Mutating a minibinder against a Bacteroidota six-bladed beta-propeller

The binder covers a patch of strands and loops on its target, a six-bladed beta-propeller from Bacteroidota. This surface offers hydrophobic side chains, an acidic loop residue, exposed loop backbone and the edge of the C-terminal strand.

Target sequence: MYKTTLDGKVLMTISCPMETGVYKKTEEFVPTEVAVADNGDFFIADGYGAQYVLHYNADGKLLSYFGGRGTETKNLDNAHGVCIDKRQGTTSLLVTDRTRNCFKRFDMNGNLKEIIQLPGACVCRPVIHKDHIYAAVLRSPSLDKAGSGFVTILDKDNKVVSNIGGTAPVYSNGVLAPMAQNEKILLNPHDVCVDDDENLYVAQWASGKVYPYKFTRV

Starting binder, 64 residues: MRRIRLSEDAEAHVYYDEDGRPSSVDIYVGPRATDEEARDAVEKLFRLVPFDGRVLIYLIRRPS

Computed backbone of the complex, before any changes:
């Protein structure tokens, strides 16, 4: 992984952190995303490798790590995305546990604080804009077919309030019912961007042609 | 969830919060809906559903 200037000059290279002792070989480090905190610390999600979130200072010195493949509650599987969450006055990290259909919230020290269950949704990276979380859902595992994605939107209390192209969010005694695609609008959405007017731009992983699909905020 | 037909080529899916108030809406329009037709669908939605706060409303053009 590289940090560059805008014109592509390499300022920093992050290689597999063999000093942790959690990687047996460098091929086990397959990063998918980085999140940068206000103090210049950054977190690398190893979403296709050993499933660690690696915490560096601004100078590229490894400070800590957490997550990792496994069966414990803190462990991750397909930790595709990570973002900084400042909505509640304290900085934390939201990490995608895509295989388990959830986001996991960690504090800056790597302690698991919350699991946001998204049953039936193989979510991609969370994107925070103001008080809401936006995420592409790559597929609906209950449908067992290609082209089963949608977009999920969570409010400031981390409750799902909208599934664009998906089933209505239903809470029963605080427990969210499983979700799935119910409108064939999206195939394999992989990322969502939110502009200043709160329009959504959805990038898709499909068919060899990728152009943003726009949802207009009304 | 409530489905509301806005025109032959437009419909709304209205989601409700636990207090029974509208909380979000998906407005689907056909692939060839004009900007005027989409605006008319949105105006009809606001005549049919009372909104009294911030509500997530997205307009989605169906694929061809």
């Amino acid at each position: 992984m590289y940090k560059t200037t805008l014109d592509g000059k390499v300022l920093m290279t992050i290689s597999c952190p063999m000093e942790t002792g959690v990687y047996k070989k460098t091929e086990e480090f397959v990063p998918t995303e980085v999140a940068v905190a206000d103090n210049g610390d950054f977190f690398i999600a190893d979403g296709y490798g050993a499933q660690y979130v690696l915490h560096y200072n601004a100078d590229g010195k490894l400070l800590s790590y957490f997550g990792g493949r496994g069966t414990e509650t803190k462990n991750l599987d397909n930790a595709h995305g990570v973002c900084i969450d400042k909505r509640q006055g304290t900085t934390s990290l939201l990490v995608t546990d895509r295989t388990r259909n959830c986001f996991k919230r960690f504090d800056m020290n790597g302690n698991l604080k919350e699991i946001i269950q998204l049953p039936g949704a193989c979510v991609c990276r969370p994107v925070i804009h103001k008080d809401h979380i936006y995420a592409a859902v790559l597929r609906s595992p209950s449908l067992d077919k290609a082209g089963s994605g949608f977009v999920t939107i969570l409010d400031k209390d981390n409750k799902v309030v909208s599934n664009i192209g998906g089933t209505a969010p239903v809470y029963s005694n605080g427990v969210l019912a499983p979700m799935a695609q119910n409108e064939k609008i999206l195939l394999n959405p992989h990322d969502v961007c939110v502009d200043d007017d709160e329009n959504l731009y959805v990038a898709q992983w499909a068919s060899g042609k990728v152009y943003p699909y726009k949802f207009t905020r009304v | 969830m409530r489905r509301i037909r806005l025109s032959e080529d437009a419909e709304a899916h209205v989601y409700y919060d636990e207090d029974g108030r509208p909380s979000s809406v998906d407005i689907y329009v056909g692939p060839r809906a004009t900007d005027e037709e989409a605006r008319d669908a949105v105006e009809k939605l606001f005549r049919l559903v009372p909104f009294d706060g911030r509500v997530l409303i997205y307009l989605i053009r169906r694929p061809s």

All structures and effects described here are computed, and none is confirmed by experiment. Each mutant is built on the best design so far, called the template, and compared with it. Mutations are always in the binder.

1. Tyr15Gln + Val55Thr. Tyr15, in the binder's second strand, rests against target Ala168, and the loop residue Val55 hydrogen-bonds through its backbone to target Arg217. The pair is predicted to boost binding greatly, and this mutant becomes the template. Gln15 keeps the Ala168 contact and adds hydrogen bonds to the backbone of target Asn163 and Gly166, while Thr55 only grazes Arg217. Elsewhere, binder Glu18 meets target Tyr171 and binder Ser23 bonds to the backbone of target Val161, though binder Tyr58 leaves target Ile153. An amide suits exposed backbone because it both donates and accepts hydrogen bonds. That may explain the gain, although neither mutation is tested alone.

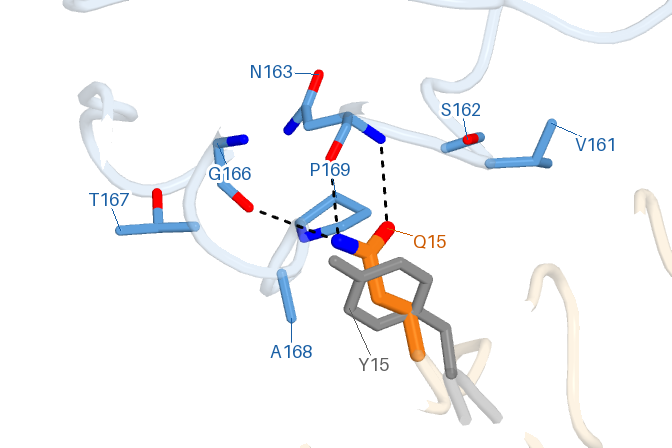
Tyr15Gln is shown near target Asn163, Gly166 and Ala168, with the old side chain gray, the new one orange and target residues blue. Only one of the repeated predictions is pictured each time, with dashes for its possible hydrogen bonds; the text counts only contacts that most of the models share.

2. Arg3Glu + Arg61Gly. Arg3, in the first strand, forms a salt bridge with target Glu183, and the backbone of Arg61, in the fourth, bonds to target Tyr213. Predicted affinity is much lower, so the template stays. The mutant has no reliable placement on the target, leaving no new contacts to inspect. Glu3 could repel Glu183, and a flexible glycine could loosen the fourth strand.

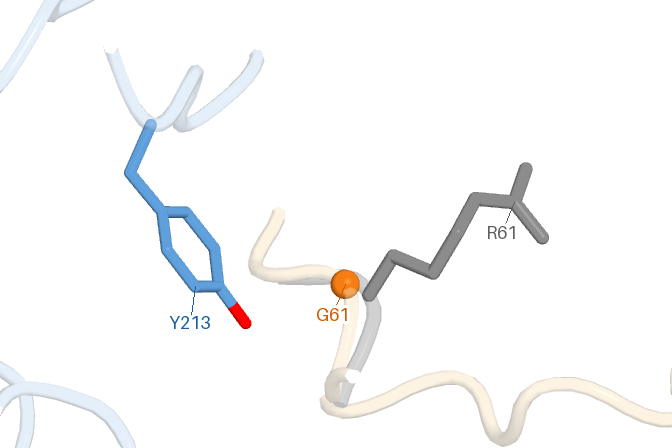
Arg61Gly is overlaid on the template's pose beside target Tyr213.

3. Asp26Glu + Tyr58Phe. Asp26, in the third strand, touches target Ile164. Tyr58, in the fourth, sits among target Ile164, Leu200, Phe215, Thr216 and Arg217 and hydrogen-bonds to the backbone of Glu198. The mutant comes out far behind in the prediction, and its position on the target is uncertain. Phenylalanine keeps the ring but lacks the hydroxyl, so a lost polar anchor is one possible cause. The longer acid at 26 is another.

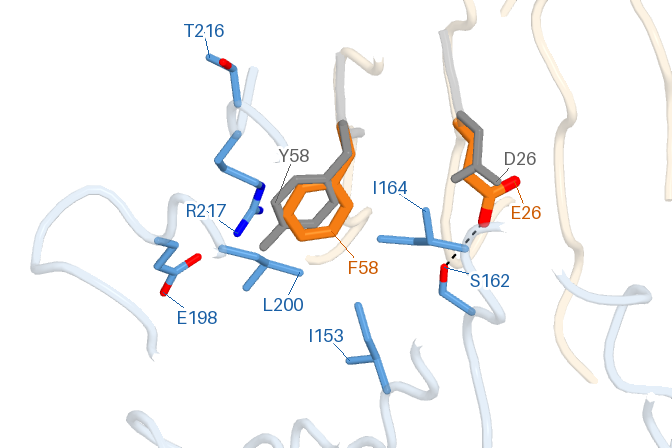
Asp26Glu + Tyr58Phe appear with target Ile164, Glu198 and Leu200.

4. Asp26Glu + Leu56Pro. Asp26 lies against target Ile164, and Leu56, at the start of the fourth strand, contacts target His132 and Ile153. These mutations are predicted to diminish binding sharply. Glu26 keeps Ile164 and bonds to target Ser162, but Pro56 gives up both of leucine's partners and merely brushes target Arg217. The binder also loses the bonds from Gln15 to target Asn163 and from Ser23 to target Val161, along with its contact on target Tyr171. Proline fits poorly in strands and may unsettle the sheet as well as removing hydrophobic contact.

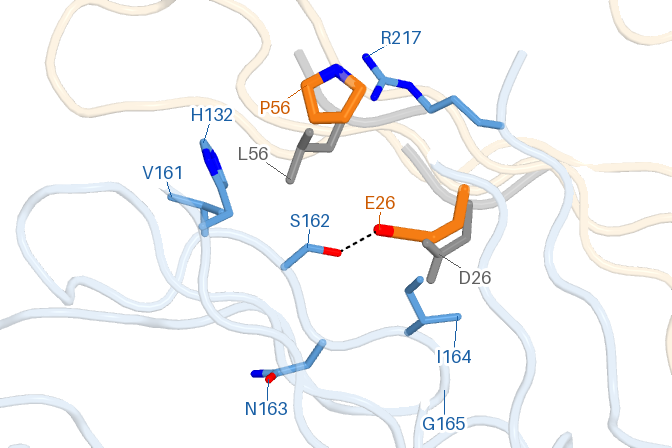
Asp26Glu + Leu56Pro are drawn with target His132, Ser162, Ile164 and Arg217.

5. Tyr58Phe + Leu59Gln. Tyr58 occupies the hydrophobic patch around target Leu200, and its neighbor Leu59 pairs backbone to backbone with target Thr216. Predicted affinity is far lower, with no dependable bound arrangement. The missing tyrosine hydroxyl is again a suspect. Glutamine can make the same backbone bond as leucine, so any cost at 59 probably comes from how the side chain supports the strand.

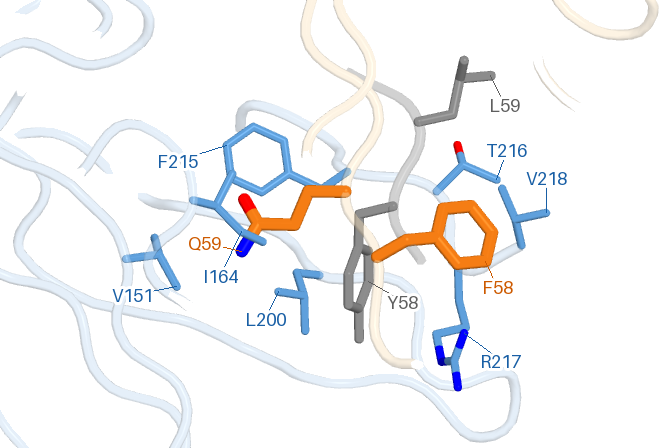
Tyr58Phe + Leu59Gln are placed on the template's pose near target Leu200, Phe215 and Thr216.

6. Tyr58Phe + Arg62Asn. Tyr58 bonds to the backbone of target Glu198, and Arg62, in the loop after the fourth strand, forms a salt bridge with target Glu183. The prediction puts this mutant far behind and cannot place it with confidence. Neutral asparagine cannot replace the charge pairing. The similar results of the Tyr58Phe mutants suggest that the hydroxyl matters, although each carries a second mutation.

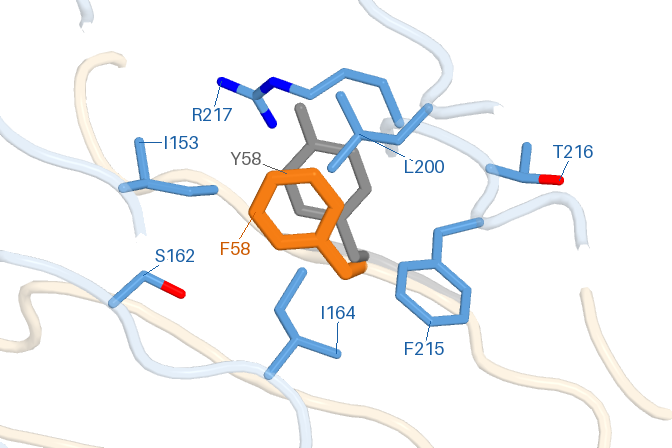
Tyr58Phe is superimposed on the template's pose among target Ile164, Leu200 and Phe215.

7. Leu59Asn + Ile60Thr. In the fourth strand, Leu59 pairs with the backbone of target Thr216, and Ile60 nestles against target Ile164, Ile185 and Phe215. Binding is predicted to diminish greatly, and no clear binding mode emerges. Threonine would offer less nonpolar surface to that hydrophobic cluster, and asparagine is a poor strand former, so either could contribute.

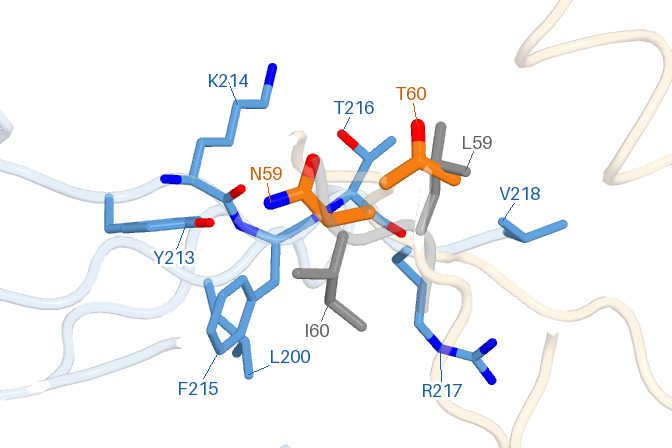
Leu59Asn + Ile60Thr are laid onto the template's pose alongside target Phe215 and Thr216.

8. Leu56Phe + Leu59Glu. Leu56 leans on target His132 and Ile153, while Leu59 makes its main-chain bond with target Thr216. This pair has much lower predicted affinity, and the modelled complex is too uncertain to read. A rigid ring may fit less well than leucine at 56, or a charge at 59 may disturb the binder's own packing.

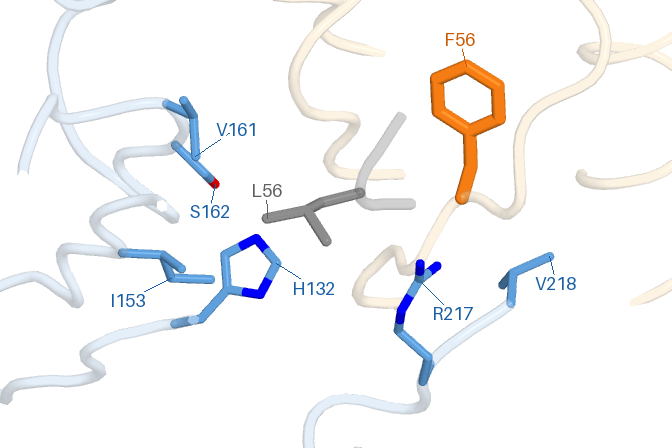
Leu56Phe is shown on the template's pose with target His132, Ile153 and Val161.

9. Ser24Gly + Asp26Asn. Both sit in the third strand, where Ser24 bonds to the backbone of target Val161 and touches Ser162, and Asp26 contacts target Ile164. The mutant comes out ahead in the prediction and becomes the template, with Gln15 and Thr55 retained. Asn26 stays on Ile164 and adds a hydrogen bond to the backbone of target Asn163, while Gly24 makes only faint contact. Binder Met1 now reaches target Ala168, and binder Arg3 loses its salt bridge with target Glu183. A neutral amide can donate to a backbone carbonyl where aspartate cannot, which plausibly helps, though glycine's share is unknown.

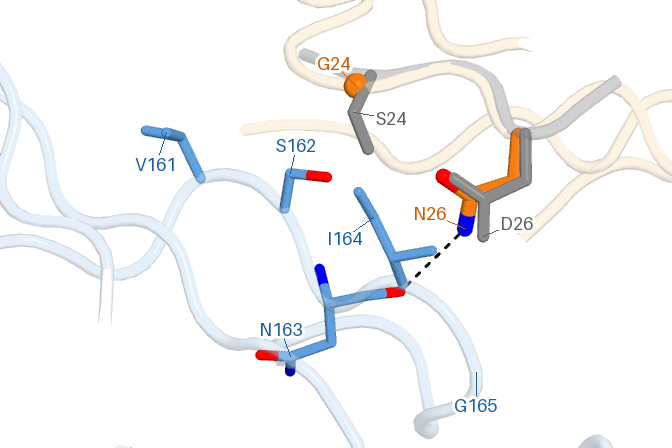
Ser24Gly + Asp26Asn are shown along target Val161 to Gly165.

10. Ile27Tyr + Leu56Asp. Ile27, in the third strand, has no consistent contact with the target, whereas Leu56 covers target His132 and Ile153. Predicted affinity is far lower than the new template's, and the binder finds no settled position. Aspartate would put a charge against a largely nonpolar spot, and the bulkier Tyr27 might strain the binder's fold.

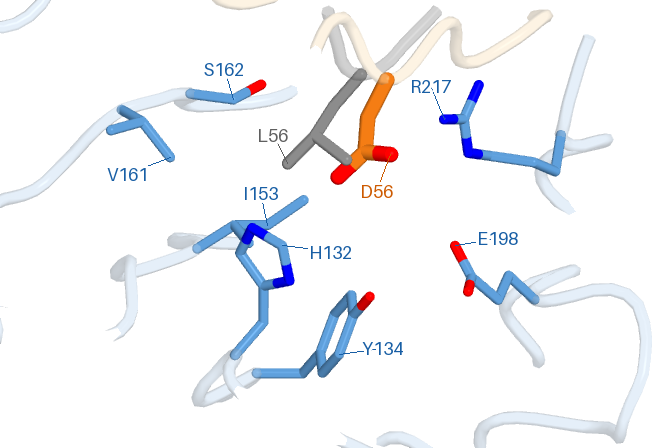
Leu56Asp is overlaid on the template's pose near target His132, Tyr134 and Ile153.

11. Ile57Asp + Arg62Lys. Ile57, in the fourth strand, lies against target Val218 and pairs with its backbone, and Arg62 forms a salt bridge with target Glu183. Together they are predicted to diminish binding strongly. Yet Asp57 and Lys62 preserve those contacts, and Asp57 adds a salt bridge with target Arg217. Binder Gln15 loses its bond to target Gly166, and binder Arg61 its bond to target Tyr213. Contacts at the mutated sites do not explain the drop, but aspartate's low strand preference may play a part.

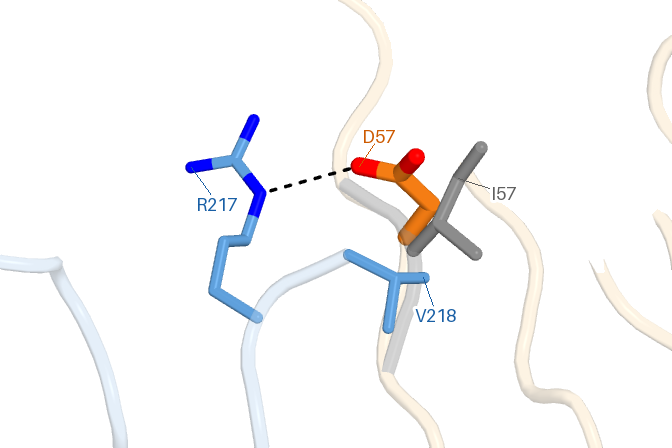
Ile57Asp is drawn beside target Arg217 and Val218.

12. Leu59Lys + Arg61Ser. Both original residues hold the target through their backbones, Leu59 at Thr216 and Arg61 at Tyr213. The mutant falls far behind in the prediction, without a trustworthy bound structure. Since the necessary backbone atoms remain, the original side chains may help keep the fourth strand in shape for pairing.

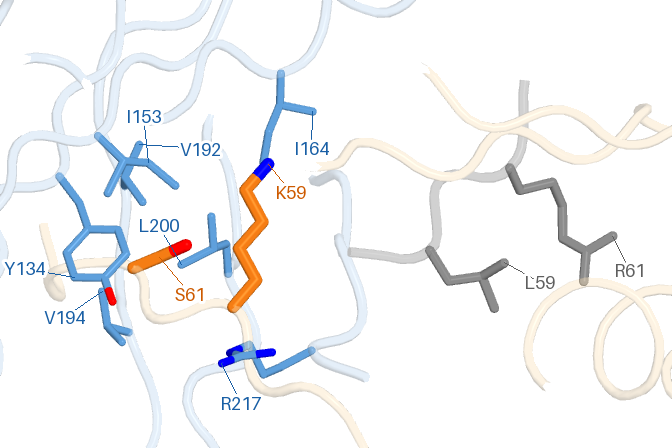
Leu59Lys + Arg61Ser are set on the template's pose with target Ile164, Leu200 and Arg217.

13. Gly24Asn + Ile60Trp. Gly24 scarcely reaches target Val161 and Ser162, and Ile60 fits against target Ile164, Ile185 and Phe215. The result is a much lower predicted affinity. Asn24 bonds to the backbone of target Asn163 and Gly166 and touches Ala168, while binder Gln15 trades its Asn163 bond for one to Ala168 and leaves target Pro169. Trp60 keeps Ile185 and Phe215 but exchanges Ile164 for target Tyr213. Binder Met1 shifts to target Glu183, which also gains a bond from binder His13. Asn24 may compete with Gln15 for the same backbone, and tryptophan may be too large for isoleucine's place.

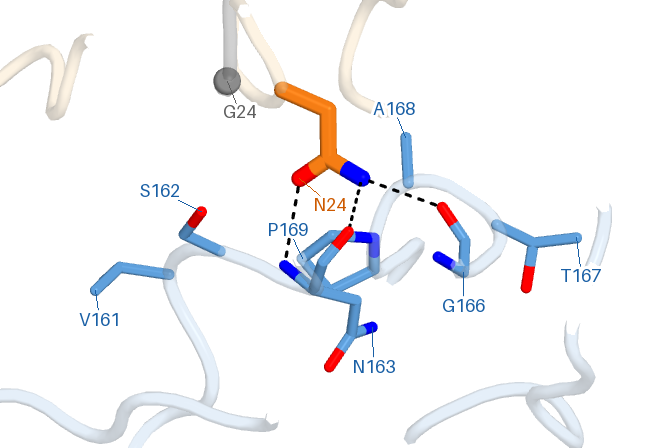
Gly24Asn appears near target Asn163, Gly166 and Ala168, with the old binder laid onto the new pose.

14. Gln15Arg + Leu59Phe. Gln15 bonds to the backbone of target Asn163 and Gly166 and rests on Ala168 and Pro169, while Leu59 pairs with target Thr216. The combination is predicted to diminish binding steeply, leaving the binder's placement in doubt. Arginine is longer and cannot accept hydrogen bonds as an amide does, so it may suit this loop poorly, though Phe59 could also be responsible.

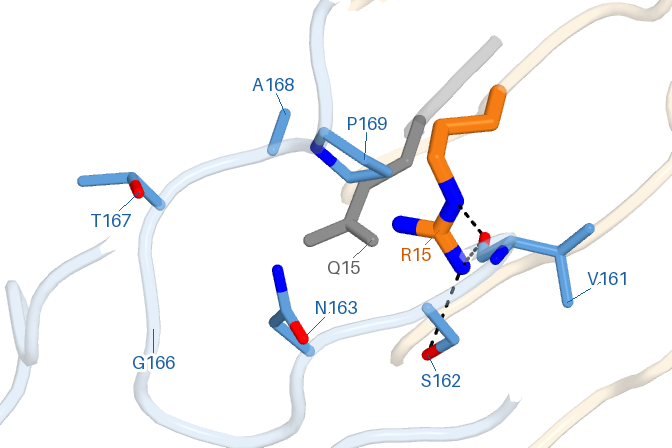
Gln15Arg is shown with target Asn163, Gly166, Ala168 and Pro169.

15. Leu56Tyr + Leu59Val. Leu56 contacts target His132 and Ile153, and Leu59 bonds to the backbone of target Thr216. In the prediction this mutant comes out far behind. Tyr56 nevertheless keeps both partners, hydrogen-bonds to His132 and reaches target Val161 and Arg217, and Val59 retains the backbone pairing. Binder Arg3 and Tyr58 regain target Glu183 and Ile153, respectively, but the bonds from binder Gln15 to target Gly166 and from binder Arg61 to target Tyr213 disappear. The same bonds vanish in mutant 11, which suggests that a shift in the binder's seating can outweigh local gains.

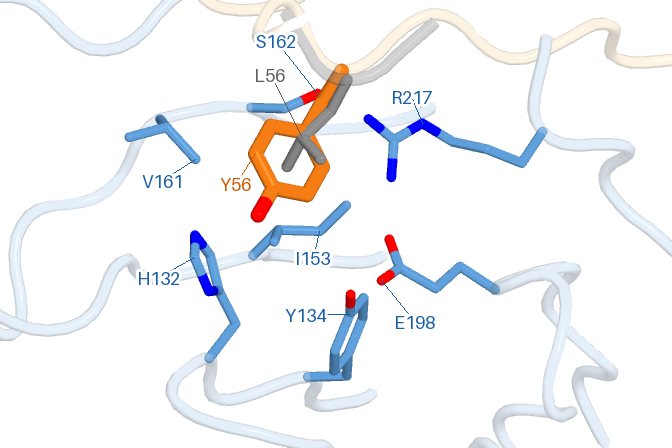
Leu56Tyr is drawn among target His132, Ile153, Val161 and Arg217.

The best design is mutant 9, carrying Tyr15Gln + Ser24Gly + Asp26Asn + Val55Thr. Its predicted affinity is much higher than the starting binder's, and its interface is modelled with confidence.

Final sequence: MRRIRLSEDAEAHVQYDEDGRPSGVNIYVGPRATDEEARDAVEKLFRLVPFDGRTLIYLIRRPS

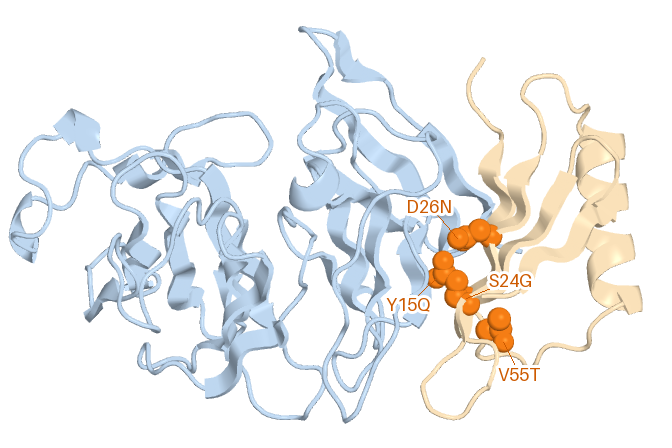
The whole final complex shows the target in pale blue and the binder in pale orange, with side chains that differ from the start as orange spheres.

On this target, the predictions favor a binder strand that runs along the C-terminal edge, with backbone bonds from binder positions 57, 59 and 61 to target Val218, Thr216 and Tyr213. The preferred side chains are medium-sized and aliphatic at 56, 57, 59 and 60, with tyrosine at 58 providing both a ring for the hydrophobic patch and a hydroxyl for the backbone of target Glu198. Binder Val42 and Phe46 add nonpolar cover over target Val218, and binder Arg62 supplies a positive charge for target Glu183, whose salt bridge with binder Arg3 appears dispensable.

Opposite target Val161 to Gly166, the predictions favor neutral side chains that hydrogen-bond to backbone: the binder's Gln15, Ser23, Asn26 and Tyr28, with a small residue at 24. They disfavor mutants that bring proline, glycine, new polar or charged residues, or bulkier rings into the fourth strand, or that remove the Tyr58 hydroxyl. All mutations come in pairs, so these preferences at single positions remain inferences.